# A nanobody against an HNH nuclease domain protein

The target is an HNH nuclease domain-containing protein from Lachnospiraceae, and the sequence used may be just one of its domains.

Target sequence: MKRRKRKENLKNLIWAKTNGICAKCGRAVEIDKRTIDHFIPKYHGGTDDIRNLIPLCKACNRAKSSRLMSIEECCPFLDEEYKIEIRKYVGRK

The site combines a helical stretch that includes R6, L10, L13 and K17, the loop residues D48 and D49, neighboring I50 and R51, and a later helix carrying Y82 and E85. The binder is a 126-residue nanobody, numbered sequentially rather than by an antibody scheme.

Starting design: QVQLVESGGGSVQAGGSLRLSCAASGNTFFIASLGWFRQAPGKEREGVAALDVIDGSTYYADSVKGRFTVSLDNAKNTVYLQMNSLKPEDTALYYCAATREVREELGVDPSDFDYWGQGTQVTVSA

This is the structural model for those sequences.
């Protein structure tokens, strides 16, 4: 399949975590403005584990940049079951 | 935690067929790819087939191309390996594996996978 279709499929999977709202600000986001960001940025050793991929609007993504944040600052609108998975990812070894 | 349970192994004569199943359970959120590996006695574990869950693309080792087919039933969280035209050289312990890591290229090395089943034996007699 085409690489563009795969990127769209991945974005849809990640944004299903919030049913189309930004995990940080809680606003509904149109498809063309949706981004995927890393909870732990790659600069700080984050990986492309699906648990580390979070649905942010463009503005919240830009504001977070490559900073480390607590789950509560970064993703207050993410359901608790997904926050638990982030904690498992952070504590994996 | 993801549990992987293989089934469908057994003994078959050369030219025969087997269908392996791997049922995934537990915390199966967002598995990114699934793979089948095999290990014959005295040999290193090798990749046989893999499937990218995000786009459905597949990989096959040269030794099995045209004979083996990997597929996924998302509703059952089950991946299959259809093994046709079996040869004695296919005799091995077959493992299912999974990873949550999203990669640009489908990973086929054992080190690319985080979760492993206990294996199911396939024996092909001449």
């Amino acid at each position: 399949m085409k690489r563009r279709k795969r990127k769209e499929n991945l974005k849809n999977l990640i944004w299903a975590k919030t049913n189309g709202i930004c995990a940080k600000c809680g606003r509904a986001v149109e498809i063309d403005k949706r981004t995927i960001d890393h909870f732990i940025p790659k600069y700080h050793g984050g990986t492309d584990d699906i648990r580390n991929l979070i649905p942010l609007c463009k503005a919240c993504n830009r504001a977070k940049s490559s900073r480390l944040m607590s789950i509560e600052e970064c993703c207050p609108f993410l359901d608790e079951e997904y926050k638990i998975e982030i904690r498992k990812y952070v504590g994996r070894k | 935690q993801v549990q992987l349970v293989e089934s469908g192994g057994g003994s078959v004569q050369a030219g025969g067929s087997l269908r392996l199943s791997c049922a995934a359970s537990g915390n199966t959120f967002f598995i990114a790819s699934l793979g089948w590996f095999r290990q014959a006695p005295g040999k290193e574990r090798e990749g046989v087939a893999a499937l990218d869950v995000i786009d459905g693309s597949t990989y096959y080792a040269d030794s099995v191309k045209g004979r083996f087919t990997v597929s996924l039933d998302n509703a059952k969280n089950t991946v299959y390996l259809q093994m046709n035209s079996l040869k004695p050289e296919d005799t091995a312990l077959y493992y299912c594996a999974a990873t949550r890591e999203v990669r640009e290229e489908l990973g086929v090395d054992p080190s690319d996978f985080d979760y492993w089943g206990q294996g199911t034996q396939v024996t092909v007699s001449a």

All structures and binding outcomes here come from computation, not from measurement. Each variant is built on, and compared with, the best design so far, called the reference.

## CDR1 and CDR3 across the site

With R103->L in the binder's CDR3, predicted affinity is lower. Either residue hydrogen-bonds to the target's R6 through its backbone, so the contacts do not explain the loss. R103 stays.

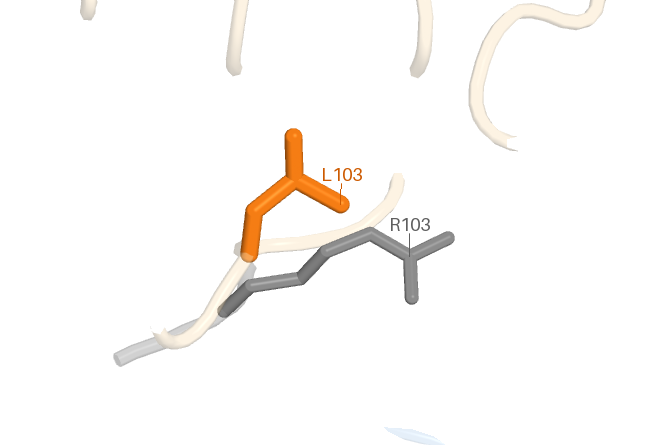
R103->L, with the old side chain gray and the new one orange; target residues, blue in the close-ups, are too distant to appear here. In every panel, a dashed line is a polar contact in that particular model; the text follows the consensus of the predictions, so the two can differ.

N27->D + F30->V, both in CDR1, is expected to be a weaker binder. N27's hydrogen bond to the target's E85 gives way to an acid facing another acid. F30 lies against the target's K17, I50 and Y82, whereas valine meets R51 and E85 instead. Either replacement could be responsible, and neither is kept.

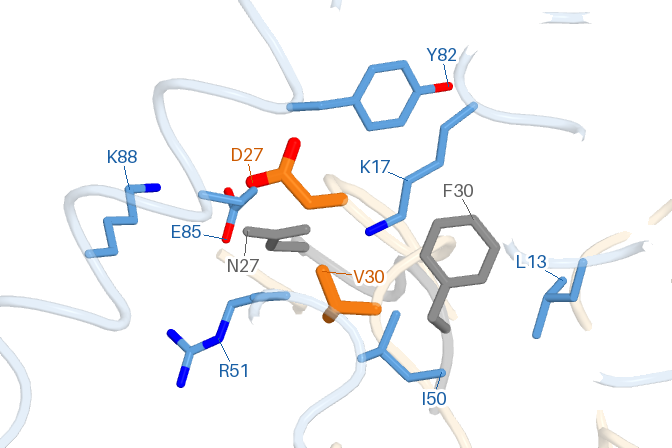
N27->D + F30->V near the target's K17, I50, R51, Y82 and E85.

For F29->T + R100->S, spanning CDR1 and CDR3, predicted affinity is higher. Threonine only grazes the target's Y82, where the phenylalanine ring rested. Serine keeps the backbone hydrogen bond to the target's I50, removes a positive charge beside R51, and hydrogen-bonds to both D49 and R51. That looks the likelier source of the gain, though this pair alone cannot show it. The variant becomes the reference.

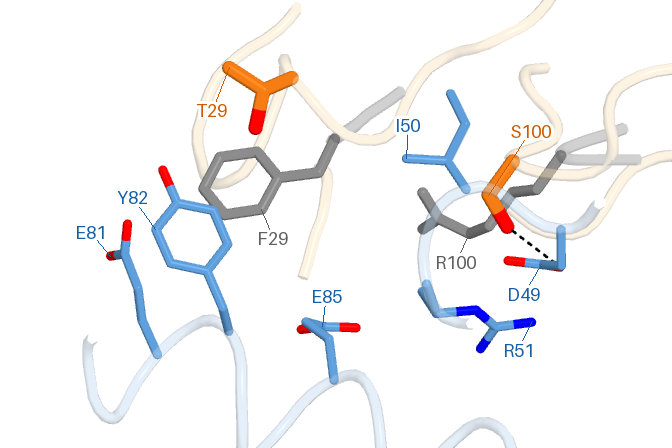
F29->T + R100->S near the target's D49, I50, R51 and Y82.

## The loops facing the target's R6 and residues 47–51

D52->E + E101->R, in CDR2 and CDR3, is expected to be a much weaker binder. In the reference, D52 forms a salt bridge with the target's R6, and E101 hydrogen-bonds to T47 and the backbone of D48. The variant cannot be placed reliably on the target, so its contacts are unknown and both replacements are dropped.

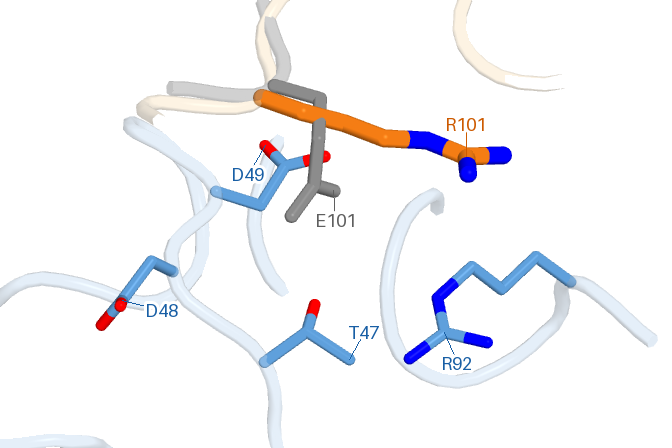
E101->R beside the target's T47, D48, D49 and R92.

V102->R in CDR3 also gives a far lower predicted affinity. Valine nestles against the target's D48 and I50, with a backbone hydrogen bond to D48. Again no dependable bound arrangement emerges, but a long, charged side chain plausibly fits badly in this partly hydrophobic spot. V102 remains.

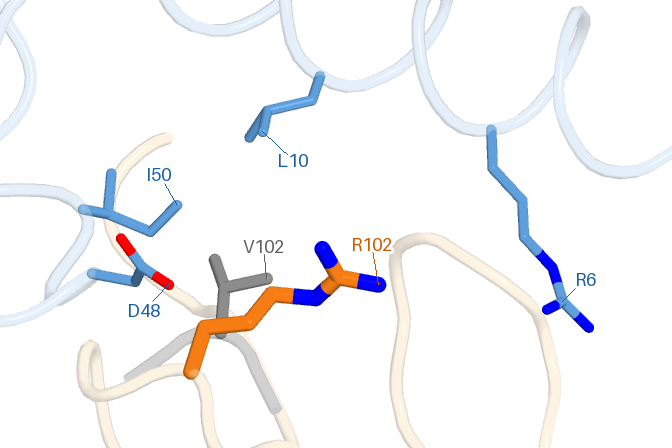
V102->R among the target's R6, L10, D48 and I50.

Predicted affinity falls sharply with S100->A. The backbone bond to the target's I50 survives, but removing the hydroxyl eliminates the hydrogen bonds to D49 and R51. Alanine apparently offers too little in their place, so serine is retained.

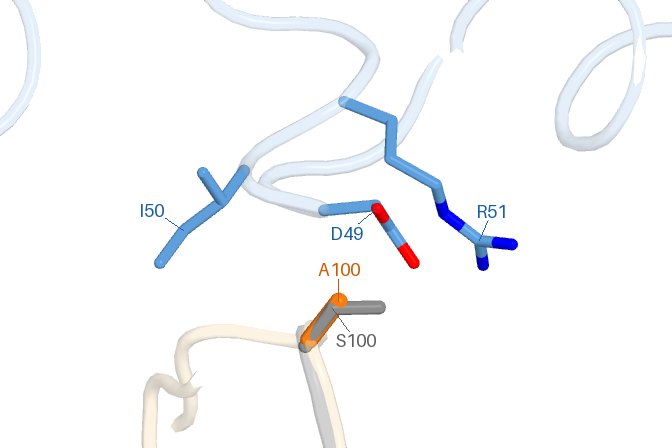
S100->A next to the target's D49, I50 and R51.

E101->I + E104->Q, both in CDR3, is expected to be a weaker binder. Isoleucine removes an acid from beside the target's D49 but gives up the hydrogen bonds to T47 and D48, and position 104 loses its faint contact with R6. The binder's D114 gains salt bridges to the target's R51 and R92, evidently without making up the difference. The reference is unchanged.

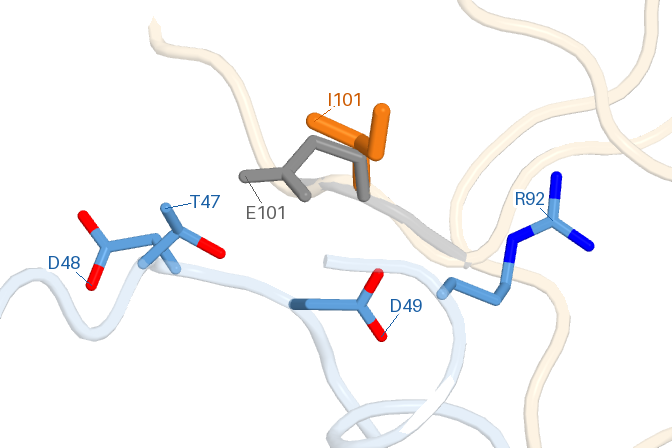
E101->I beside the target's T47, D48, D49 and R92.

## The helical surface under CDR1, and the neighboring loops

T29->F restores the original CDR1 residue, and predicted affinity is higher. Where threonine only brushed the surface, the ring settles against the target's L13, K17 and Y82, probably burying more nonpolar area. This is the new reference. It differs from the start only by R100->S, which isolates serine as the source of the earlier gain.

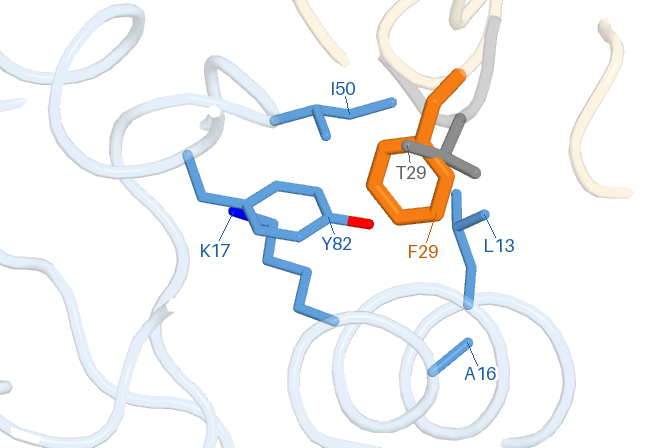
T29->F among the target's L13, K17, I50 and Y82.

F29->M + D55->S + D114->E, one replacement in each CDR, is expected to be a far weaker binder. Methionine reaches the target's K17 and Y82 but misses L13, and serine cannot keep D55's salt bridge to R6. The acid at binder position 114 stays near the target's D49 either way. The two lost contacts may both matter, and none of the replacements is kept.

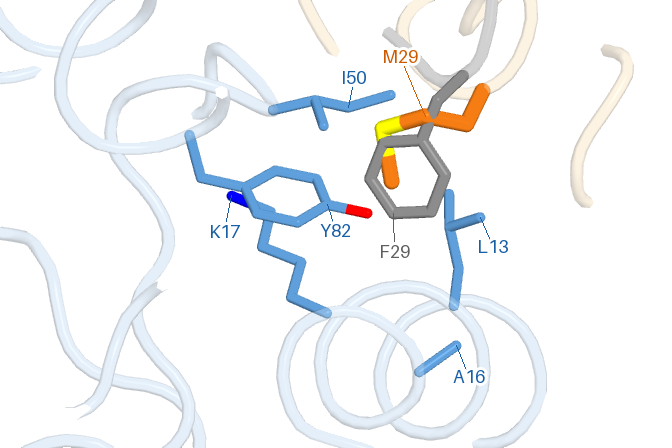
F29->M among the target's L13, K17, I50 and Y82.

With V53->G + S100->F + E101->T, in CDR2 and CDR3, predicted affinity is higher. Position 53 makes no lasting contact before or after. F100 trades serine's side-chain hydrogen bonds for contact with the target's R51, a reasonable match because aromatic rings pair well with arginine. T101 gives up glutamate's hydrogen bonds, but neither it nor the binder's D114 now sets a negative charge beside the target's D49.

Credit cannot be divided among the three, and all enter the reference. Taken with the alanine result, this suggests that position 100 should engage the target's R51, whether by hydrogen bonding or by packing.

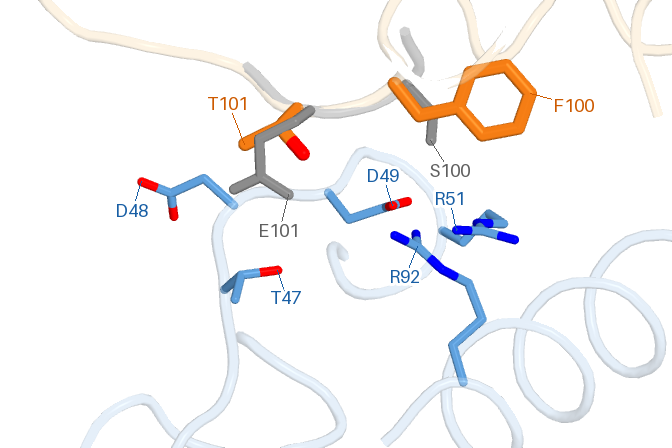
S100->F + E101->T along the target's T47, D48, D49 and R51.

R103->K leaves predicted affinity about the same, and the backbone bond to the target's R6 persists. Since leucine did worse here, a long, basic side chain may help in a way the contacts do not reveal. The reference keeps arginine.

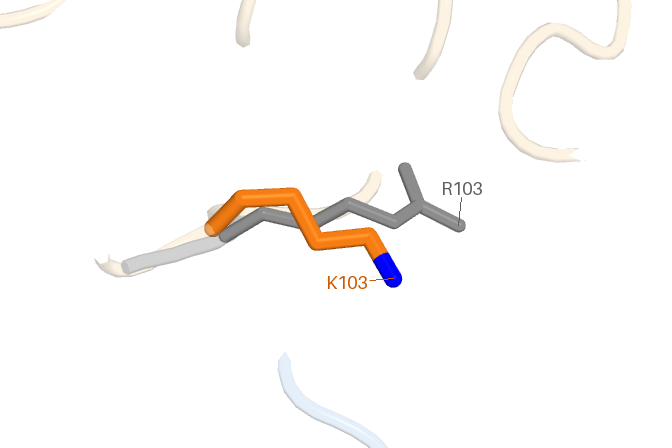
R103->K, with no target residue near enough to draw.

F29->N is expected to be a weaker binder. The small, polar asparagine loses the ring's contacts with the target's L13, K17 and Y82 and finds no stable substitute. Like threonine, it seems unable to cover this patch, so F29 stays.

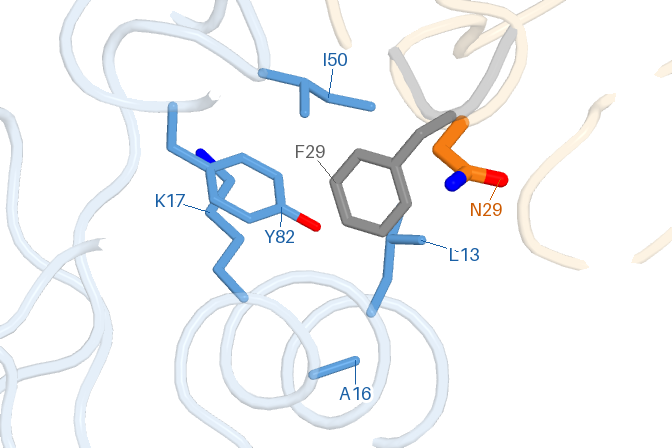
F29->N near the target's L13, K17, I50 and Y82.

## The middle and margins of the site

For N27->E + V102->D, predicted affinity is far lower. Glutamate loses the hydrogen bond to the target's E85. Aspartate keeps the backbone bond to D48 and gains a salt bridge to R6, but abandons valine's hydrophobic contacts with L10 and I50. The binder's F29 also slips off the target's L13. The pair is discarded; with V102->R, it suggests that charge of either sign suits position 102 poorly, although N27->E may share the blame.

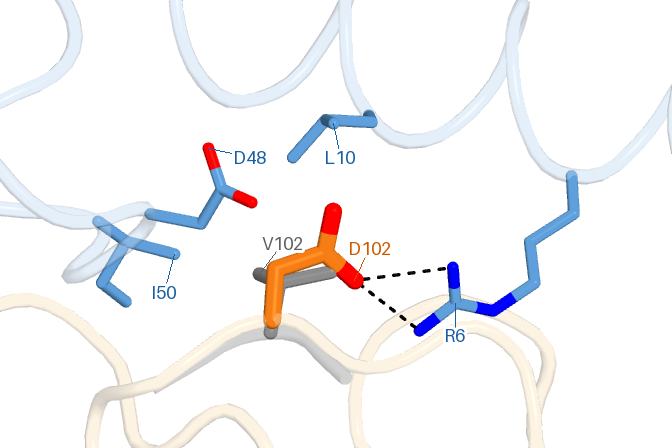
V102->D among the target's R6, L10, D48 and I50.

E105->D + G107->Q, farther along CDR3, makes no appreciable difference to predicted affinity. Neither position holds a contact with the target before or after, which fits the result. The reference stands.

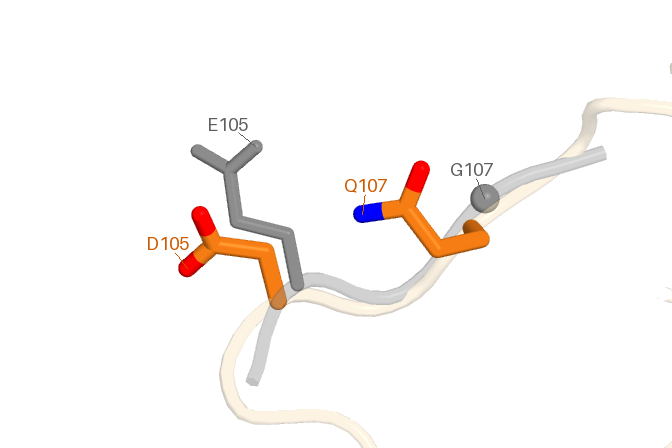
E105->D + G107->Q, too far from the target for any of its residues to appear.

Predicted affinity is lower with F30->N. Phenylalanine spans the target's I50, R51, Y82 and E85. Asparagine stays against R51 and hydrogen-bonds to E85, but leaves I50 and Y82. The polar bond apparently cannot repay the lost nonpolar contact, and F30 is kept.

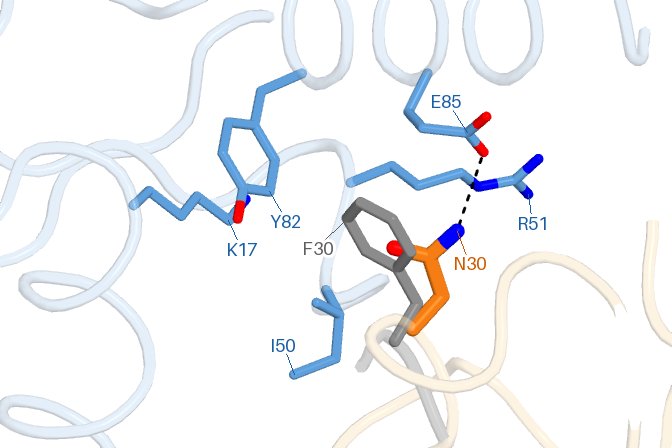
F30->N facing the target's I50, R51, Y82 and E85.

F29->W is expected to be a much weaker binder. Tryptophan retains contact with the target's L13, K17 and Y82 and adds I50, so lost contacts are not the explanation. The larger ring may crowd the site or strain CDR1. Phenylalanine remains.

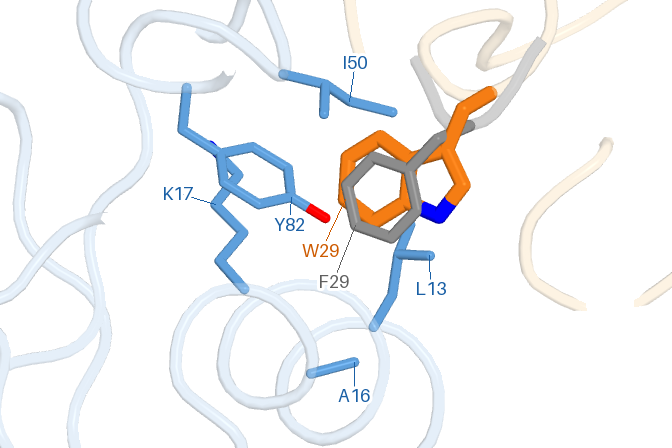
F29->W among the target's L13, K17, I50 and Y82.

With F30->Y + T101->Q + D112->L, predicted affinity is essentially unchanged. Tyrosine preserves the contacts with the target's I50, R51 and E85, but not Y82. Glutamine adds hydrogen bonds to T47 and D49, while binder position 112 stays off the target. Gains and losses may cancel, or each may be small. The replacements are not adopted.

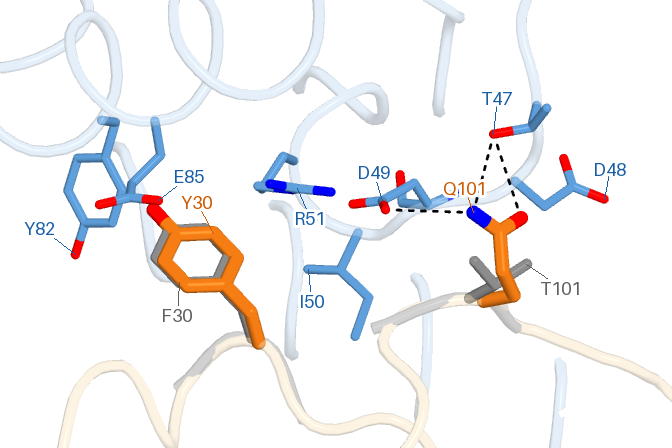
F30->Y + T101->Q near the target's T47, D49, I50, R51, Y82 and E85.

F30->I + D55->L + R103->N is expected to be a far weaker binder. Isoleucine holds the target's I50 and Y82 but loses R51 and E85. Leucine lies against K5 and R6 without the salt bridge, and N103 keeps the backbone bond to R6. In CDR1, N27 loses its bond to the target's E85, and F29 leaves L13 and K17. No single cause can be picked out, and the reference holds.

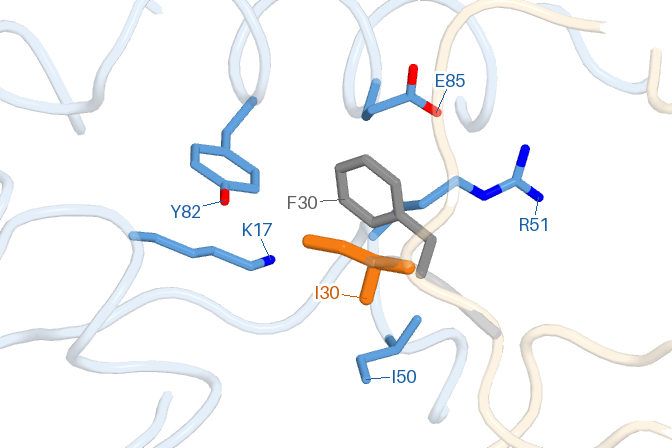
F30->I facing the target's I50, R51, Y82 and E85.

## The interface as a whole

The best design carries V53->G + R100->F + E101->T relative to the start. Its predicted affinity is far higher than the starting design's, and its interface is modelled with confidence.

Final design: QVQLVESGGGSVQAGGSLRLSCAASGNTFFIASLGWFRQAPGKEREGVAALDGIDGSTYYADSVKGRFTVSLDNAKNTVYLQMNSLKPEDTALYYCAATFTVREELGVDPSDFDYWGQGTQVTVSA

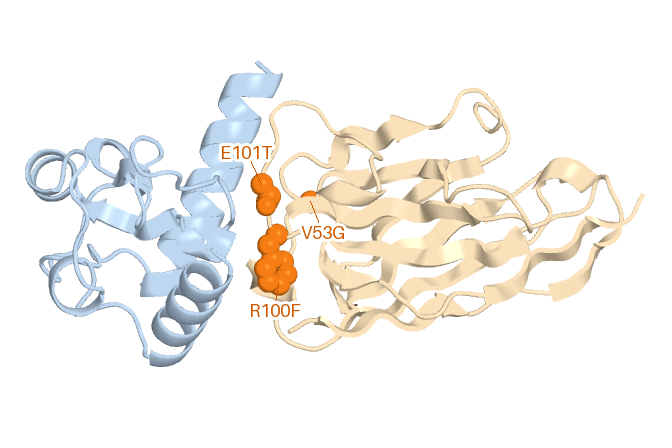
The final complex, with the target pale blue, the binder pale orange and the side chains that differ from the start as orange spheres.

The predictions favor two aromatic residues in CDR1. Phenylalanine at 29 covers the target's L13, K17 and Y82, where small polar residues and the bulkier tryptophan do worse. Position 30 suits phenylalanine, or possibly tyrosine, across the target's I50 and R51. N27 bonds to the target's E85, and both variants with an acid at 27 fare worse, though each carries another replacement.

In CDR2, the binder's I54 lies along the target's R6, N9 and L10, while D52 and D55 form salt bridges to R6. The predictions favor keeping both aspartates, although neither is replaced alone.

In CDR3, backbone hydrogen bonds from positions 100, 102 and 103 reach the target's I50, D48 and R6, respectively. The predictions favor phenylalanine or serine at 100 over arginine or alanine, tolerate neutral threonine or glutamine at 101, and prefer compact, hydrophobic valine at 102 and arginine or lysine at 103. They argue against charge at 102, and against giving up nonpolar contact at 30 for an extra hydrogen bond.